Engineer: Which surface of the target, a DUF7668 domain-containing protein from Gammaproteobacteria, does this minibinder cover?

Target: MTVPIVKDEETQQPIPTIWRDTIVKIVDAIRFNNIDDFNAIPYVKGVSEKDAEGFQENIEDYGCRLTNLPDATWQSSTCQWMREYWDALIDLYTVEEGESDLALYLRVHEKGQKFEFEVMSIHVG

Starting binder: QIRRPGKPSLKMEMERISGNLYEAPVDYRVGDESYSSIVYVEKIGDGFEMSASAELIEQPEIFERLRSRIARALAR

Computed backbone of the complex, before any changes:
Amino acid sequence: MTVPIVKDEETQQPIPTIWRDTIVKIVDAIRFNNIDDFNAIPYVKGVSEKDAEGFQENIEDYGCRLTNLPDATWQSSTCQWMREYWDALIDLYTVEEGESDLALYLRVHEKGQKFEFEVMSIHVG
Amino acid sequence: QIRRPGKPSLKMEMERISGNLYEAPVDYRVGDESYSSIVYVEKIGDGFEMSASAELIEQPEIFERLRSRIARALAR
């Protein structure tokens, strides 16, 4: 089933289907701690080495290893329109726990006919 | 920022106090309510003992997540 893009400030929505491939690539790049792969993802705002180290530190402090992002995440991950962008929370999965308490926080910006993804943080949430 | 009141979560950071004793501040969410507690952990042989509030112990999914994370933190 295709999940549409919705601009509704009052409700959370499932993650639009057209965003999902890019989000999977973001998680893979973070999982393997590969800043070059991360910064090569089309329509994803690049990150510095310091930012990438911060993501890794938060994952290490949590104490688990990320897996690839499974389809199960789409049943719980959400986004919401914030007037100029969407906030999105993507539930992350780990080898040790399966579904974890870690979330990837993204902002998604509409740029004409395209979307630009900005990684804000990885945190318990 | 998006809120998810129906999704449980657990945040734990553990620090050694002395010797085999550790302190683990814990923040967790159940329904619409957020809680904070401090769990004390004593490493004993190959295992550990933990002191947690009755309220936290009565949240079995959260408590089991906490126990597992403490075990992994002690192994690091």
């Amino acid at each position: 089933m295709t999940v549409p893009i919705v601009k509704d400030e009052e409700t959370q929505q499932p993650i639009p289907t057209i965003w999902r491939d890019t989000i999977v690539k973001i998680v893979d790049a973070i999982r393997f701690n590969n800043i070059d792969d991360f910064n090569a993802i089309p329509y994803v705002k690049g990150v510095s080495e310091k930012d990438a180290e911060g993501f890794q530190e938060n994952i290490e402090d949590y104490g688990c290893r990320l897996t690839n992002l499974p389809d199960a995440t789409w049943q719980s991950s959400t986004c919401q329109w914030m007037r100029e962008y969407w906030d999105a929370l993507i539930d992350l999965y780990t080898v040790e726990e399966g579904e974890s308490d870690l979330a990837l926080y993204l902002r998604v910006h509409e740029k004409g006919q395209k979307f630009e993804f900005e990684v804000m943080s990885i945190h318990v949430g | 920022q998006i809120r998810r009141p129906g999704k449980p979560s657990l945040k734990m950071e553990m620090e050694r106090i002395s010797g085999n004793l550790y302190e683990a501040p814990v923040d967790y969410r159940v329904g619409d309510e957020s809680y904070s507690s401090i769990v004390y952990v004593e490493k004993i042989g190959d295992g550990f003992e933990m002191s947690a509030s009755a309220e936290l112990i009565e949240q079995p999914e959260i408590f089991e997540r906490l126990r597992s994370r403490i075990a992994r933190a002690l192994a690091r």

Analyst: It covers a partly hydrophobic patch of strands around target Cys79 and Leu89, and an acidic region including Asp91, Glu97 and Asp101. All structures and binding changes here are computed by a model that predicts and assesses each interface, not measured.

Engineer: What does I2R/K7R/P8Q do?

Analyst: Predicted affinity decreases sharply, and the binder has no reliable placement. Its original Ile2 lies against target Cys79, Ala88 and Leu89, where a charge probably fits poorly, though the other mutations may contribute.

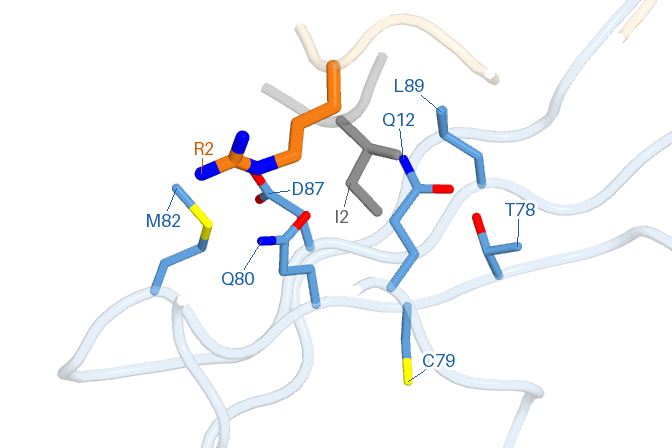
I2R, with the old side chain gray, the new one orange, and target residues including Cys79 and Leu89 blue. Only one of the repeated predictions is pictured each time, with dashes for its possible hydrogen bonds; the text goes by what most predictions agree on, which may be fewer bonds.

Engineer: And I2F/S9T/R65K?

Analyst: This mutant comes out ahead in the prediction and becomes the parent sequence. Binder Phe2 meets the same patch as isoleucine, perhaps filling it better with its ring. Thr9 adds contact with target Gly125, and Lys65 preserves the salt bridge to target Asp101. Their contributions cannot be separated.

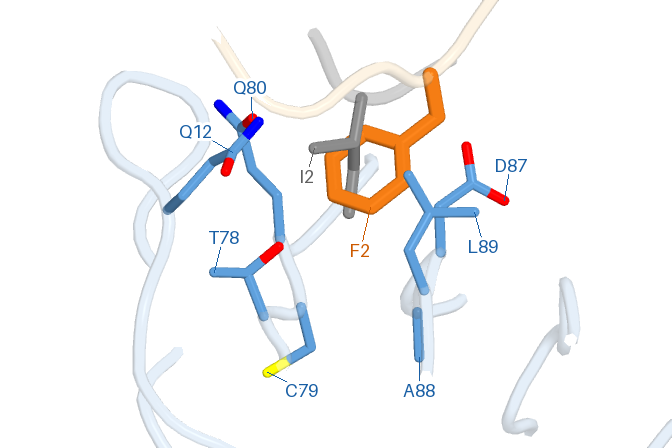
I2F beside target Cys79, Ala88 and Leu89.

Engineer: What about K65N/R69Y/R76T?

Analyst: It is predicted to bind far more weakly, with no dependable docking. Binder Lys65 and Arg69 both pair with target Asp101, and Arg69 also with Glu97. Neutral replacements cannot form those salt bridges, a likely cause.

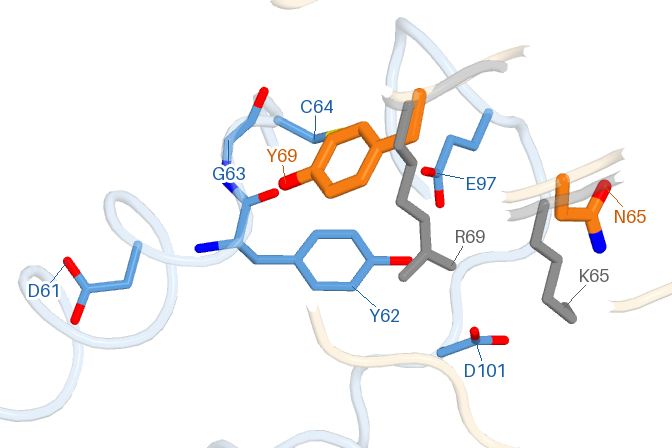
R69Y and K65N overlaid on the parent pose, near target Tyr62, Glu97 and Asp101.

Engineer: How does P8A/G31A fare?

Analyst: Predicted affinity increases, so both mutations are kept. The contacts don't explain it: before and after, binder position 8 only grazes target Asp101, and position 31, also in a loop, has no lasting partner.

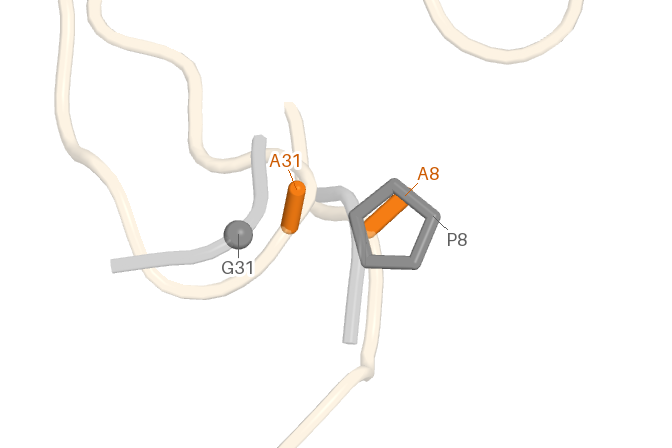
P8A and G31A, with no target residue close enough to draw.

Engineer: What is the effect of R69P/R72N/R76Q?

Analyst: This one falls far behind in the prediction, and its position on the target is unclear. Arg69 and Arg72, on the binder's helix, both form salt bridges to target Glu97, while binder Arg76 only brushes the surface. Losing those charges probably hurts, and proline may also disrupt the helix.

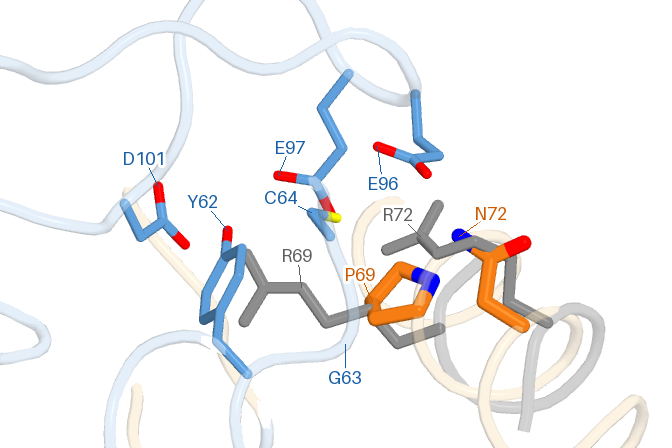
R72N and R69P overlaid on the parent pose, near target Tyr62, Glu96, Glu97 and Asp101.

Engineer: And Q1P/G6N/E13D?

Analyst: It is predicted to bind more tightly and becomes the parent sequence. Binder Pro1 rests against target Tyr105, whereas the preceding parent's glutamine has no steady hold. Shortening binder Glu13 to aspartate may ease repulsion from target Asp61. Position 6 stays out of contact.

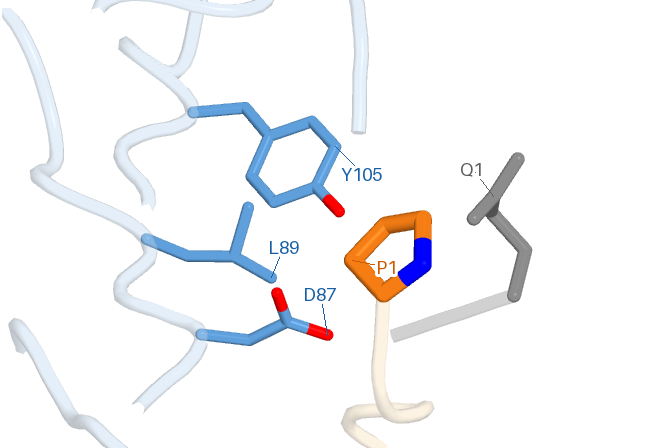
Q1P near target Asp87, Leu89 and Tyr105.

Engineer: What happens with P1D/D13T/K65I?

Analyst: The mutant comes out far behind in the prediction, its placement uncertain. Binder Ile65 cannot form the salt bridge to target Asp101, and Asp1 replaces a packing ring with negative charge near target Asp87. Either could hurt.

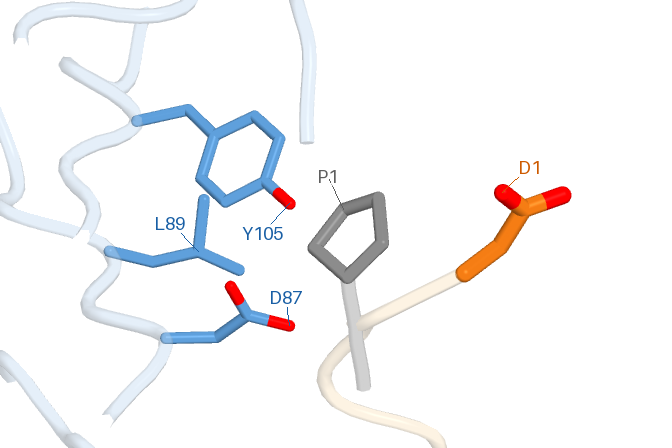
P1D beside target Asp87, Leu89 and Tyr105.

Engineer: How about F2L/T9K?

Analyst: Predicted affinity decreases. Binder Leu2 touches the same residues as phenylalanine, and Lys9 gains a salt bridge to target Asp91 and a hydrogen bond to the Gly125 backbone. However, binder Pro1 leaves target Tyr105. Poorer packing may outweigh the added polar contacts.

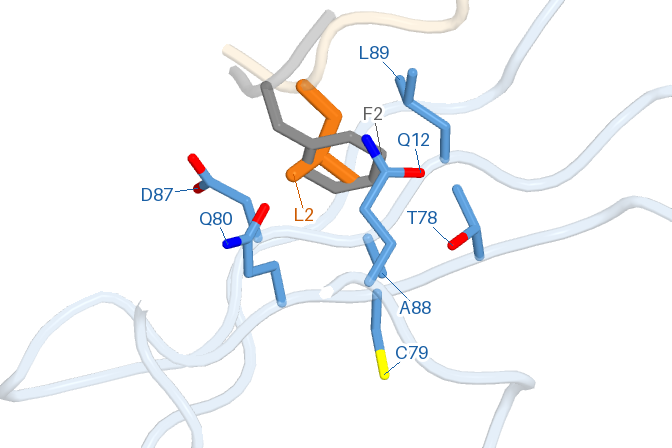
F2L against target Thr78, Cys79 and Leu89.

Engineer: And R3F/L10G/K65R?

Analyst: Much weaker binding is predicted, without a trustworthy arrangement. Binder Arg3 and Leu10 make backbone hydrogen bonds to target Gln12 and Asp101 respectively. Flexible glycine may loosen the strand at position 10. Binder Arg65 is a less obvious cause, since it pairs with target Asp101 in the starting design.

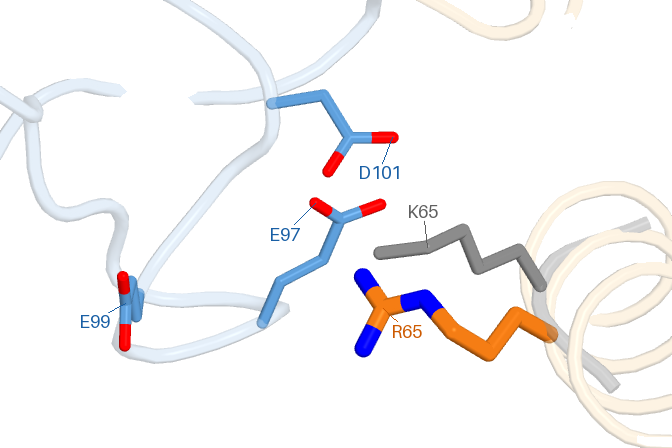
K65R overlaid on the parent pose, near target Glu97, Glu99 and Asp101.

Engineer: What does R4E/A8V do?

Analyst: Predicted affinity decreases steeply, and no clear binding mode emerges. Binder Arg4 lies on target Leu89, pairs with Asp91 and hydrogen-bonds to the Gly125 backbone. Glutamate probably turns attraction into repulsion, although binder Val8 may also matter.

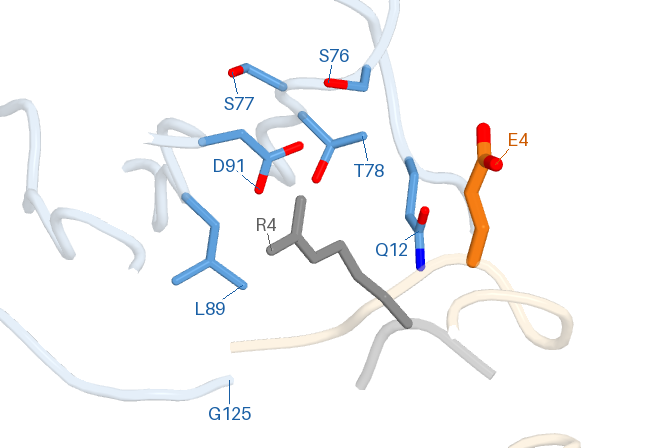
R4E near target Leu89, Asp91 and Gly125.

Engineer: And F2L/A8L/K65R?

Analyst: In the prediction, it comes out far behind. Binder Leu2 gains a backbone hydrogen bond to target Asp87 but loses Thr78. Binder Arg65 keeps the salt bridge to target Asp101 without the packing, and Leu8 remains peripheral. Binder Pro1 and Lys7 also lose target Tyr105 and Glu99 respectively, so several losses may add up.

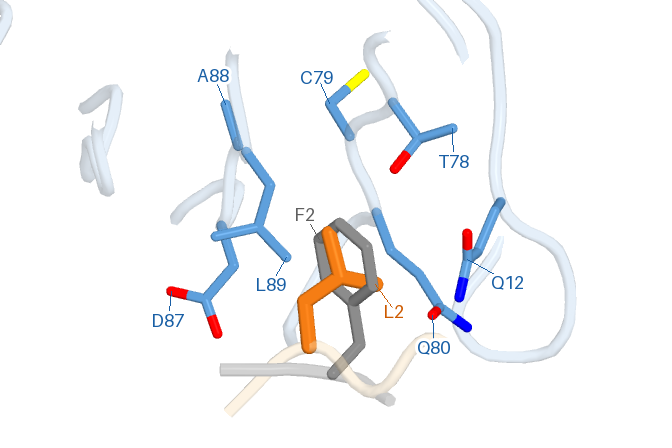
F2L beside target Thr78, Asp87 and Leu89.

Engineer: What about R3P/A24V/M50L/A73K?

Analyst: Predicted affinity increases, making this the parent sequence. Binder Pro3 retains the backbone hydrogen bond to target Gln12 and may stiffen the loop. Nearby, Pro1 gains target Asp87 and Leu89, and Arg4 reaches the target's Ser76 backbone, though Lys7 loses target Glu99. On the binder's helix, Lys73 adds a hydrogen bond to the target's Asp61 backbone. Val24 and Leu50 make no lasting target contact, and no mutation can take sole credit.

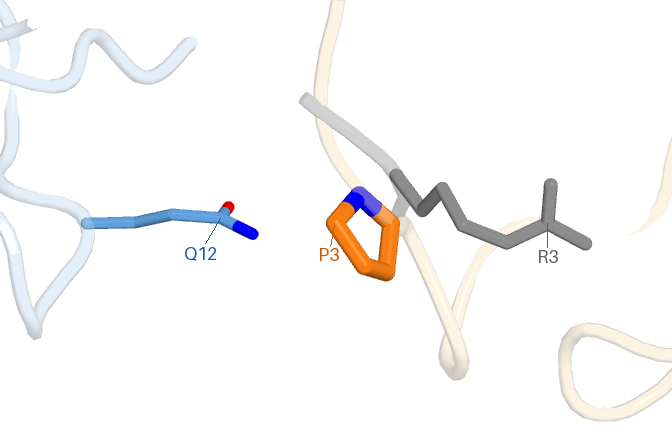
R3P beside target Gln12.

Engineer: How does F2Q/R4K/L10H/R69K fare?

Analyst: It is predicted to bind much more weakly and cannot be placed reliably. Binder position 2 loses its ring, and strand position 10 turns more polar. Lysines keep the charge at 4 and 69, but may not reproduce arginine's hydrogen bonds to target Ser76, Gly125 and Tyr62.

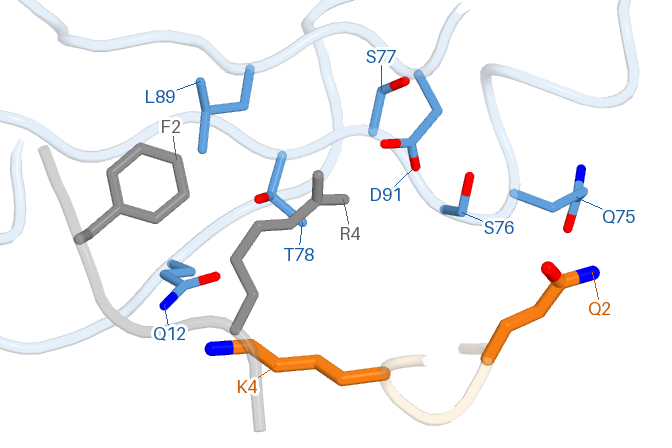
F2Q and R4K overlaid on the parent pose, near target Ser76, Leu89 and Asp91.

Engineer: And F2L/R4P/R69Y/R76W?

Analyst: There is a large decrease in predicted affinity, with the docking unresolved. Besides shrinking binder Phe2, this removes arginines that pair with target Asp91, Glu97 and Asp101 or bond to the Gly63 backbone. Lost charge pairing is a plausible cause.

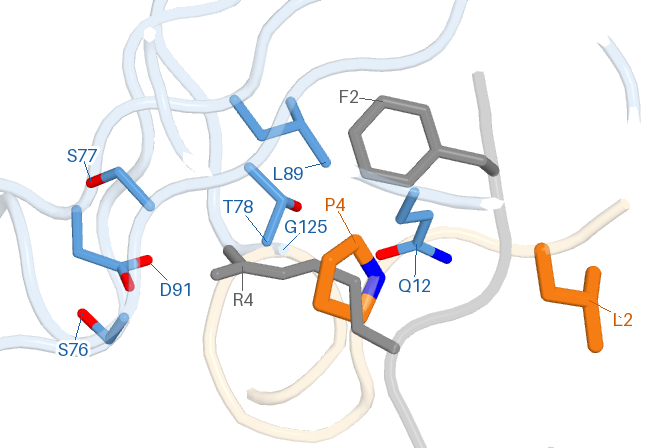
F2L and R4P overlaid on the parent pose, near target Thr78, Leu89 and Asp91.

Engineer: What happens with F2V/L10A?

Analyst: It comes out behind in the prediction. Binder Val2 touches only target Gln80 and, through a backbone hydrogen bond, Gln12; it seems too short to span the patch. Ala10 keeps the backbone bond to target Asp101, but neighboring binder Lys7 and Thr9 lose some contacts.

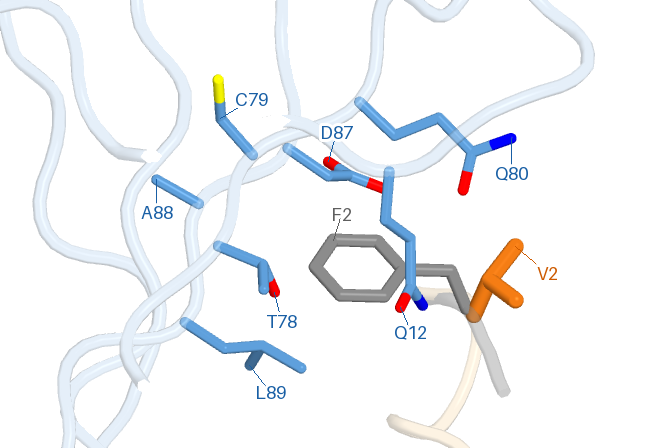
F2V near target Gln12, Gln80 and Leu89.

Engineer: And P1W/F2D/T9N/R29H?

Analyst: Predicted affinity decreases greatly. Binder Asp2 leaves the patch around target Leu89 and binder Trp1 occupies it, suggesting a preference there for rings over charge. That doesn't rescue the mutant, in which binder positions 7, 9 and 29 all lose target Gly125.

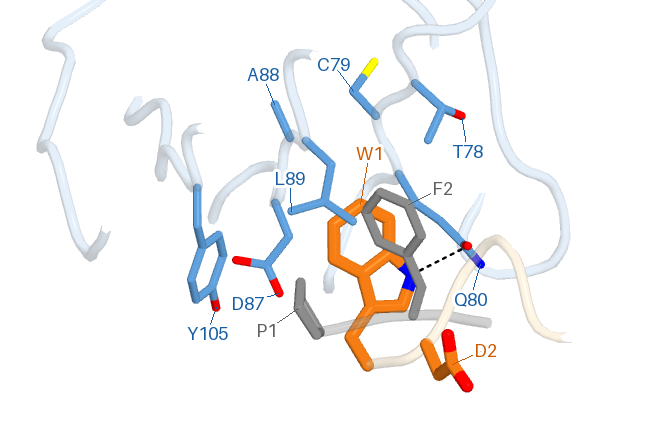
P1W and F2D with target Cys79, Gln80, Leu89 and Tyr105.

Engineer: Which design leads overall?

Analyst: The one combining I2F/S9T/R65K, P8A/G31A, Q1P/G6N/E13D and R3P/A24V/M50L/A73K. It is predicted to bind far more tightly than the starting binder, and its interface is modelled with confidence.

Final binder: PFPRPNKATLKMDMERISGNLYEVPVDYRVADESYSSIVYVEKIGDGFELSASAELIEQPEIFEKLRSRIARKLAR

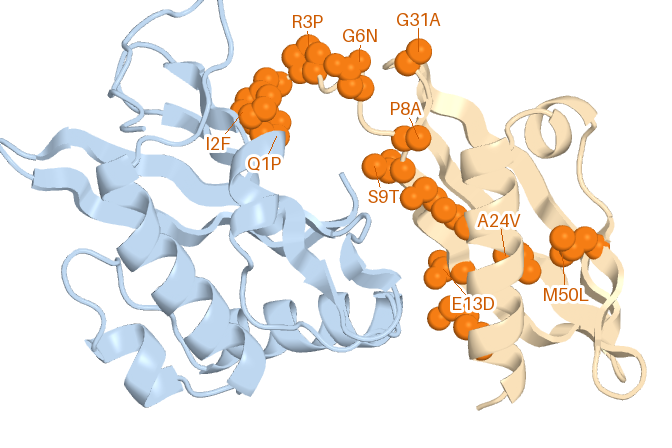
The whole final complex, with the target pale blue, the binder pale orange, and side chains that differ from the start as orange spheres.

Engineer: So what does this target want from a binder?

Analyst: The predictions favor a large hydrophobic side chain at binder position 2, with phenylalanine covering the patch around target Cys79 and Leu89, and prolines on either side in the loop. They also favor positive charge facing the acidic region: binder Arg4 and Lys7 at target Asp91, and binder Lys65, Arg69 and Arg72 along the helix at target Glu97 and Asp101. On the binder's first strand, a compact Thr9 rests against target Val124 and Gly125, while Leu10 supplies a backbone hydrogen bond to target Asp101.

Because every mutant carries several mutations, each preference is an inference. With that limit, the predictions favor avoiding small, polar or charged residues at binder position 2, acidic ones at 1 and 4, neutral replacements at 65, 69 and 72, and residues that could unsettle the backbone, such as glycine at 10 or proline at 69.